The target, a protein from the Terrabacteria group containing a methylated-DNA-[protein]-cysteine S-methyltransferase DNA-binding domain: MNGTFHSVYEIVARIPEGKVATYGQIAQMLGKPRGARLVGWAMRAAPEHLDLPCHRVINRLGEMAPDYVFGGAHIQRALLEGEGVTFDRHGRVNMERHRWIG

The starting binder, a nanobody: EVQLVESGGGLVQAGESLRLSCAASGSISGINLVGWYRQPPGKQREGVAAILRNGKTSYAESVKGRFAISKANAKNTVYLQMNSLRPEDTAVYYCKVFKGNRRYWGQGTQVTVSS

Predicted structure:
Amino acid sequence: MNGTFHSVYEIVARIPEGKVATYGQIAQMLGKPRGARLVGWAMRAAPEHLDLPCHRVINRLGEMAPDYVFGGAHIQRALLEGEGVTFDRHGRVNMERHRWIG
Amino acid sequence: EVQLVESGGGLVQAGESLRLSCAASGSISGINLVGWYRQPPGKQREGVAAILRNGKTSYAESVKGRFAISKANAKNTVYLQMNSLRPEDTAVYYCKVFKGNRRYWGQGTQVTVSS
């Protein structure tokens, strides 16, 4: 695990229940404003034993990760709904209500 | 620690039904979500169905209308009713529990659907 991935995991671990963060937001917090894809790769590589709330990371539009990331977008959504996260009629997270301010 | 045991797998003909069970034991209070996953031969494991603590359910598009997830809280058991089975439903089926941020897997049960 490289040091950049470890830094991503430290940030992700801080995302509170009921809140979400975007890949770009995490990249900016790392000082890597163009690093959203790097954050995505780090999330896919996350060791399960770290128990990270990876489901709380979404894209800038409030959309779930591709189906292959969490075993399916419906799983990620279900986890967020269980935490009280609300969605609009298009299936996007209500970002005004749930975006983590950091 | 949560322990999970799946059962109910087997060999069936296309169009038939099976019901899978996932019995949970150990420290089961605080479970957020129980999900069924499957791993088809040579493919990545994929989510099939999930049930939240409040009873809400969700399904993969490929199984909507054919599969139904349910729970019996008194038995600490989650079921997956699989109807109208197809050869492409052939997979090892796993139960997964989400408790807080922790994740627990069962050992899996084989489902084989022949044409």

The site combines a helical stretch of the target, from H74 to E83, with nearby loops and the acidic residues E48 and D51. Numbering runs sequentially along each chain, without an antibody scheme. All structures and binding outcomes here are computational estimates, and none has been measured.

Each step makes a change to the incumbent, the best design so far. Positions named in the questions belong to the binder.

Step 1. What does F to A at position 98, in CDR3, do?

Result: The modelled interaction gets much weaker. F98 rests against target L79, whereas the alanine variant has no reliable predicted placement. Cutting the ring back to a methyl group probably removes needed hydrophobic contact.

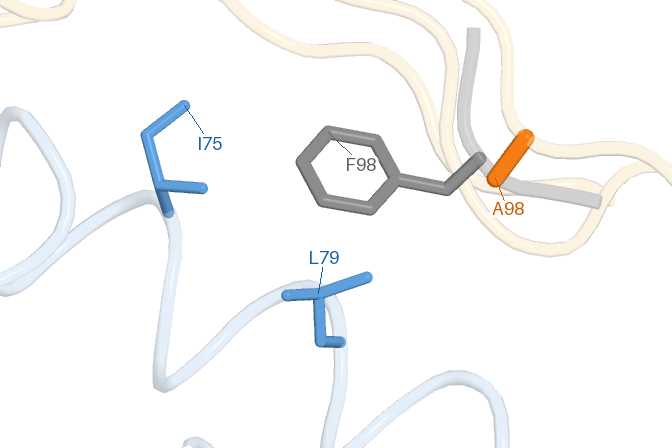
F to A at position 98, laid onto the earlier pose near target I75 and L79, with the old side chain gray, the new one orange and target residues blue. The close-ups each come from a single predicted structure, whose polar contacts are dashed; the text goes by what most predictions agree on, which may be fewer bonds.

Step 2. How does S to D at position 58, in CDR2, fare?

Result: Predicted binding becomes much weaker. Serine lies against target H74, and with aspartate the model cannot settle on a binding arrangement. A larger, charged group may be hard to accommodate so near the helix.

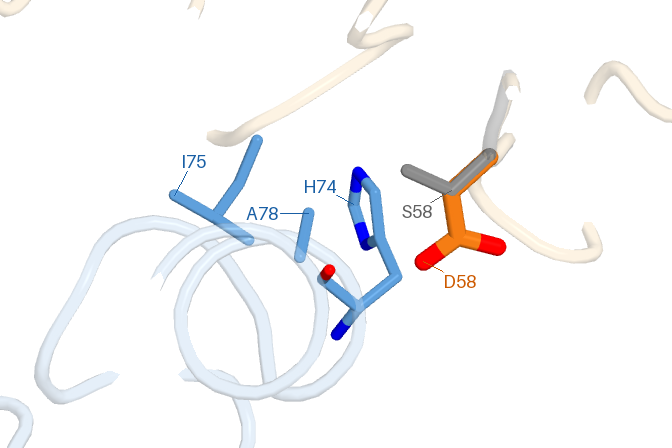
S to D at position 58, laid onto the earlier pose near target H74, I75 and A78.

Step 3. What follows from N to K at position 101, in CDR3?

Result: The modelled interaction weakens. N101 touches target D51, so a positive charge might seem suitable, but the lysine variant docks only uncertainly. A nearby acid does not guarantee a salt bridge.

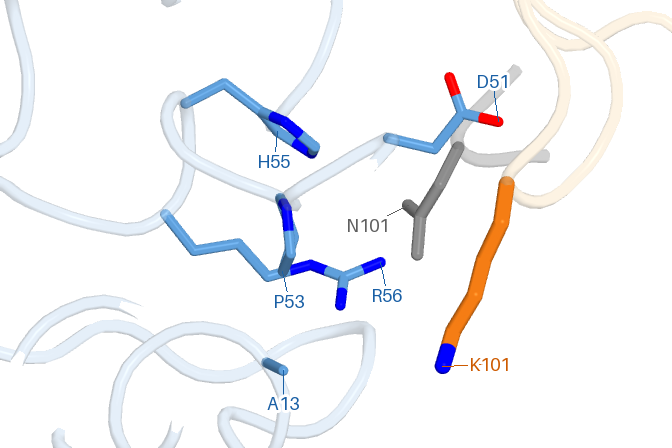
N to K at position 101, with target D51, P53, H55 and R56.

Step 4. What about L to W at position 33, in CDR1?

Result: A much weaker interaction is predicted. Leucine fits against target A78 and L79, while tryptophan leaves the complex without a dependable model. Its rigid double ring is plausibly too large for this spot.

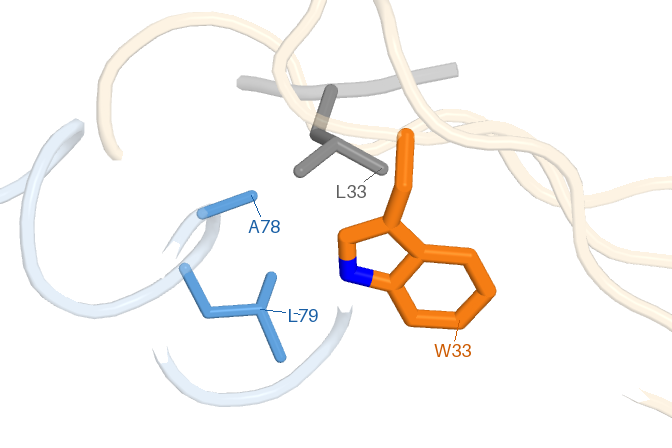
L to W at position 33, with target A78 and L79.

Step 5. How does N to R at position 101 compare with the incumbent?

Result: Computed binding is weaker. The asparagine's contact with target D51 gives way to an uncertain arrangement, as it does with lysine. Both replacements are long and positive, though these outcomes cannot separate length from charge.

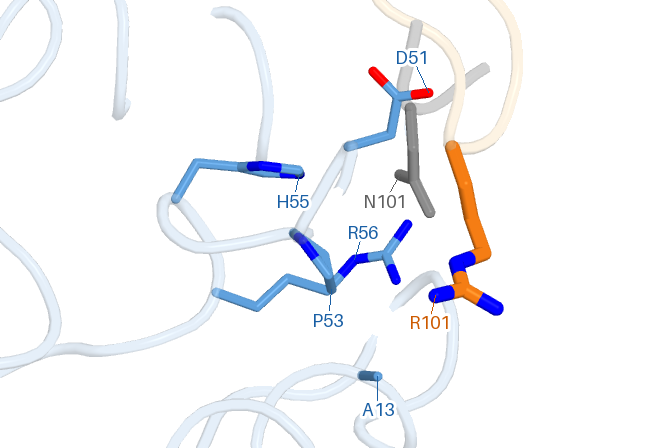
N to R at position 101, with target D51, P53, H55 and R56.

Step 6. What happens with S to N at position 58?

Result: The modelled interaction gets weaker. No trustworthy arrangement replaces the one with serine beside target H74. Asparagine is neutral and similar in size to aspartate, so charge alone seems unlikely to explain step 2.

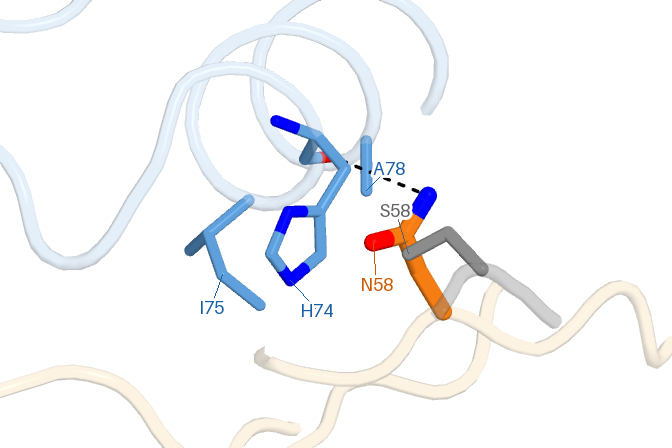
S to N at position 58, with target H74, I75 and A78.

Step 7. What is the effect of L to Y at position 33?

Result: Predicted binding weakens. Leucine's fit against target A78 and L79 has no clear counterpart, because the variant's placement is doubtful. Together with tryptophan, tyrosine suggests that large rings suit this position poorly.

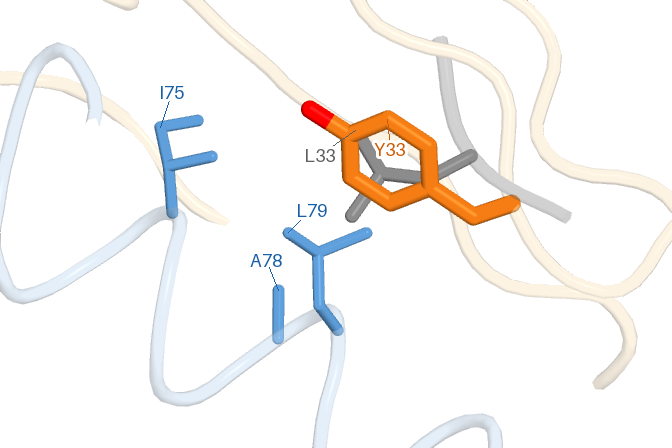
L to Y at position 33, with target I75, A78 and L79.

Step 8. What comes of K to R at position 96, in CDR3?

Result: The modelled interaction stays about the same, and the incumbent stands. Arginine keeps lysine's salt bridge to target E48, as its shared positive charge allows. Elsewhere, binder N101 loses contact with target D51.

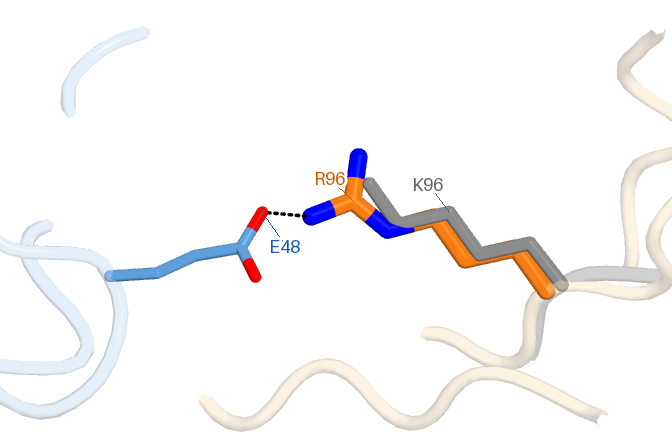
K to R at position 96, with target E48.

Step 9. How does L to V at position 33 fare?

Result: Predicted strength is essentially unchanged, so leucine stays. The shorter valine still reaches target L79 but not A78. Binder L52 gains contact with target E81 and binder R103 hydrogen-bonds to target H55, while binder K56 nears the similarly charged target R77 and binder N101 leaves target D51. These shifts may offset one another.

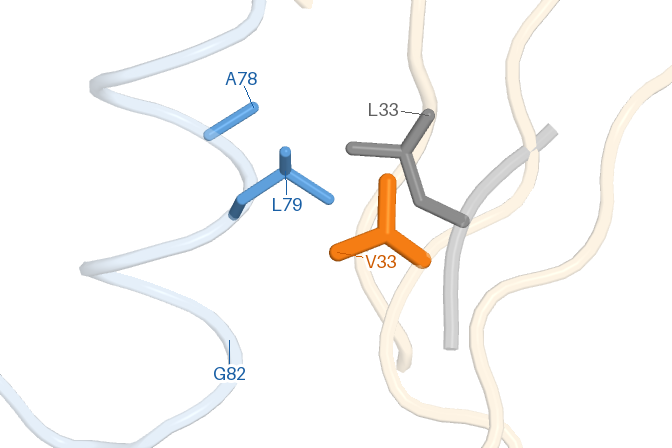
L to V at position 33, with target A78, L79 and G82.

Step 10. What does L to F at position 52, in CDR2, do?

Result: The modelled interaction becomes weaker. Leucine sits over target A78 and G82, and the phenylalanine variant cannot be placed with confidence. Those small residues let the binder approach the helix closely, which a ring may obstruct.

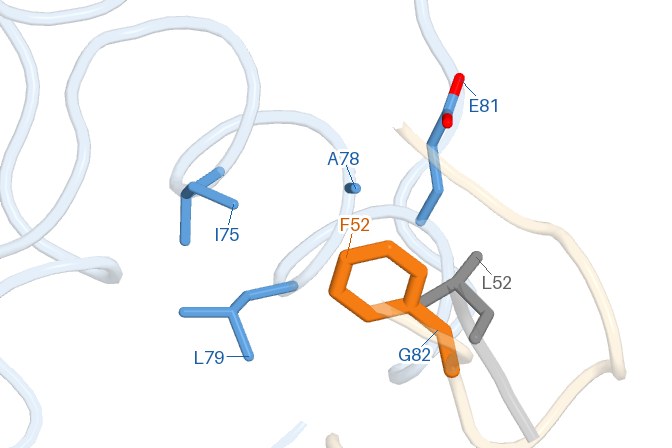
L to F at position 52, with target A78, L79, E81 and G82.

Step 11. And L to V at position 52?

Result: The modelled interaction gets stronger, and this variant becomes the incumbent. Valine keeps the contacts with target A78 and G82 using less bulk, perhaps letting the surfaces settle together. Binder R53 gains a salt bridge to target E17, and binder F98 reaches target H55. Binder S58 trades simple contact with target H74 for a hydrogen bond to its backbone. In exchange, binder L33 leaves target A78, and binder K96 loses its salt bridge to target E48.

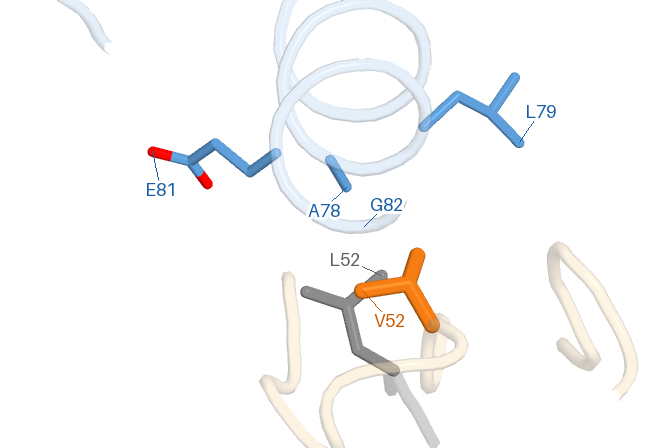
L to V at position 52, with target A78, L79, E81 and G82.

Step 12. What follows from K to Y at position 56, in CDR2?

Result: Weaker binding is predicted. Lysine only grazes target E81, while tyrosine lies against it, and the salt bridge to target D51 passes from binder R102 to R103. The added contact does not explain the decline, though losing a positive charge near a glutamate may matter.

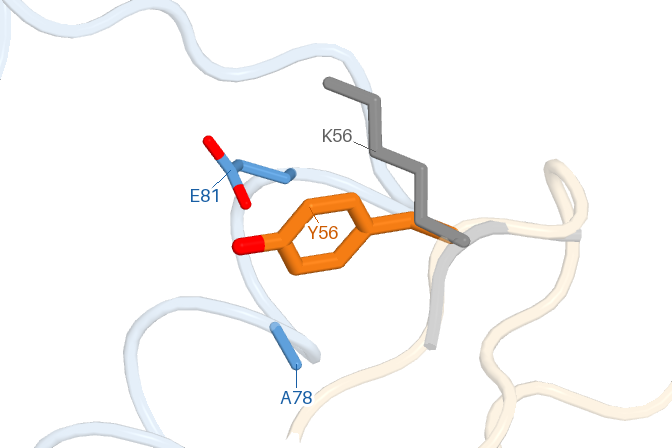
K to Y at position 56, with target A78 and E81.

Step 13. What happens with N to I at position 101?

Result: The modelled interaction gets much weaker. In the incumbent, asparagine nestles against target D51 and P53. Isoleucine merely brushes these and target R56, although binder R103 gains contact with D51. Since lysine and arginine also fall short, this largely polar patch seems to prefer a compact polar side chain.

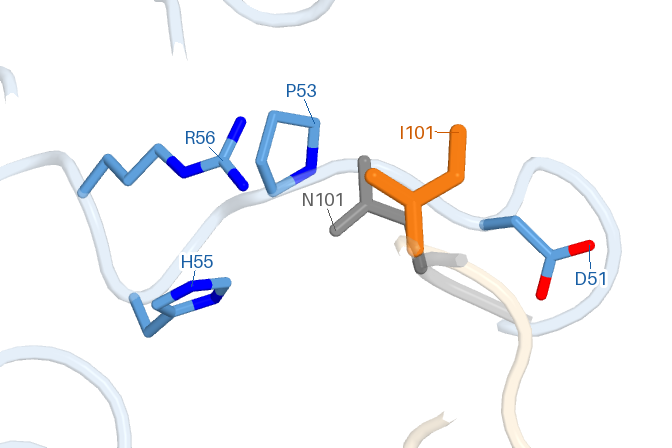
N to I at position 101, with target D51, P53, H55 and R56.

Step 14. How does F to I at position 98 fare?

Result: Computed binding is stronger, and I98 joins V52 in the incumbent. Phenylalanine touches target H55 and L79, whereas isoleucine keeps only L79. The contacts alone do not account for the gain. Read alongside the earlier alanine change, it suggests that L79 needs a substantial hydrophobic partner, which need not be aromatic.

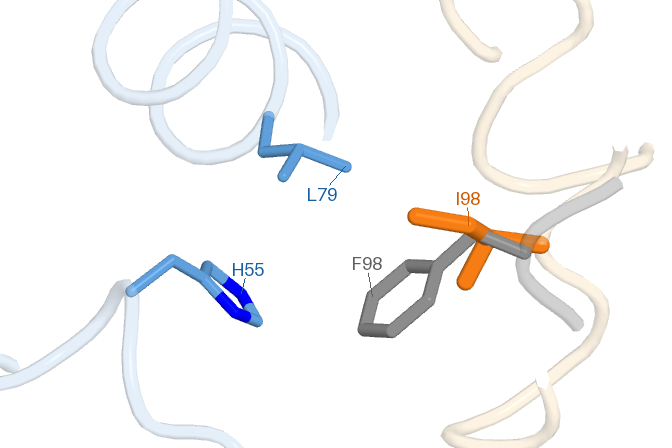
F to I at position 98, with target H55 and L79.

Step 15. What is the effect of R to K at position 103, in CDR3?

Result: The modelled interaction strengthens, and K103 is carried forward. Arginine forms a salt bridge with target E48 and hydrogen-bonds to its backbone. Lysine instead lies along E48 and hydrogen-bonds to the backbone of target L52. Its slimmer tip may fit that loop better, even without the salt bridge.

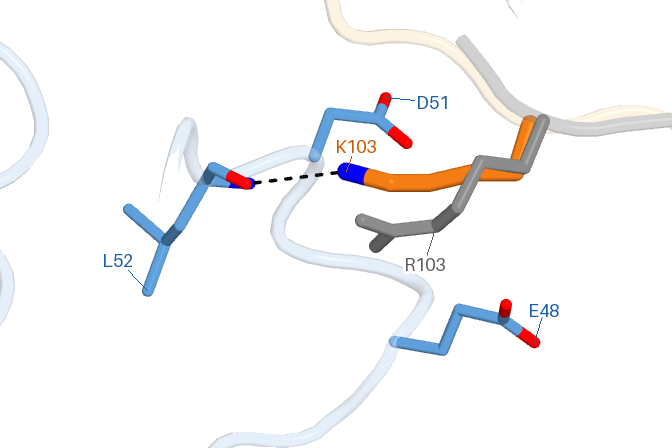
R to K at position 103, with target E48, D51 and L52.

Step 16. What about V to Y at position 52?

Result: Predicted binding gets much weaker. Valine's seat on target A78 and G82 gives way to a complex the model cannot position reliably. As with phenylalanine, the ring is probably too bulky for this close approach.

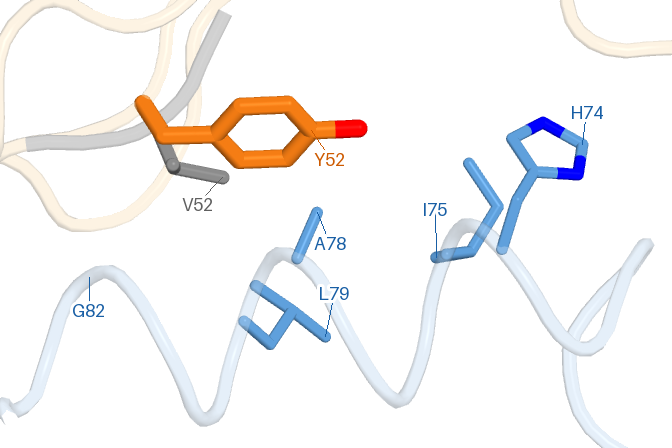
V to Y at position 52, with target A78, L79 and G82.

Step 17. What does S to L at position 58 do?

Result: The modelled interaction is much weaker. Serine hydrogen-bonds to both the backbone and side chain of target H74. Leucine's side chain cannot, and it meets target F70 and I75 instead. Binder Y37 and A50 also gain contact with F70, and binder L33 with I75. However, binder G47 loses its hydrogen bonds to target G71 and H74, and binder K56 leaves target E81. The new hydrophobic contacts apparently cannot make up for the disrupted polar ones.

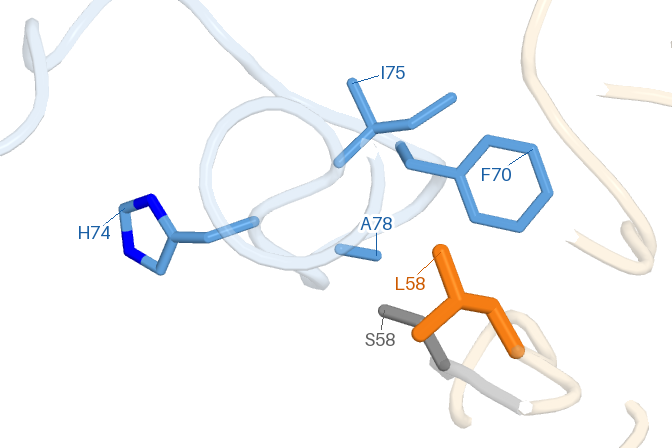
S to L at position 58, with target F70, H74, I75 and A78.

The best design overall is the incumbent from step 15, carrying L to V at position 52, F to I at position 98 and R to K at position 103. Its interface is confidently predicted, and its modelled interaction is much stronger than the starting binder's.

Its sequence: EVQLVESGGGLVQAGESLRLSCAASGSISGINLVGWYRQPPGKQREGVAAIVRNGKTSYAESVKGRFAISKANAKNTVYLQMNSLRPEDTAVYYCKVIKGNRKYWGQGTQVTVSS

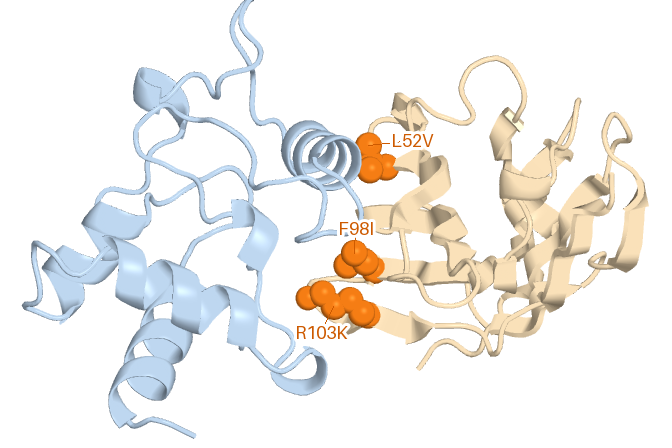
The final complex, with the target pale blue, the binder pale orange and side chains that differ from the start shown as orange spheres.

Along the target's helix, the predictions favor modest aliphatic side chains: valine at binder position 52 over target A78 and G82, with isoleucine at 98 and leucine or valine at 33 against target L79. They favor serine at binder position 58, which hydrogen-bonds to target H74 while the backbone of binder G47 engages target G71 and H74.

Around that core, the predictions favor polar partners. Binder N101 suits target D51 and P53, and binder K103 suits target E48 and the backbone of target L52. In the final model, binder R53, K56 and R102 form salt bridges with target E17, E81 and D51 respectively, and binder W105 hydrogen-bonds to target E48, though of these four only K56 is tested by a change.

In the binder, the predictions argue against aromatic rings at 33 and 52, tyrosine at 56, side chains larger than serine at 58, alanine at 98, and long positive or hydrophobic replacements at 101.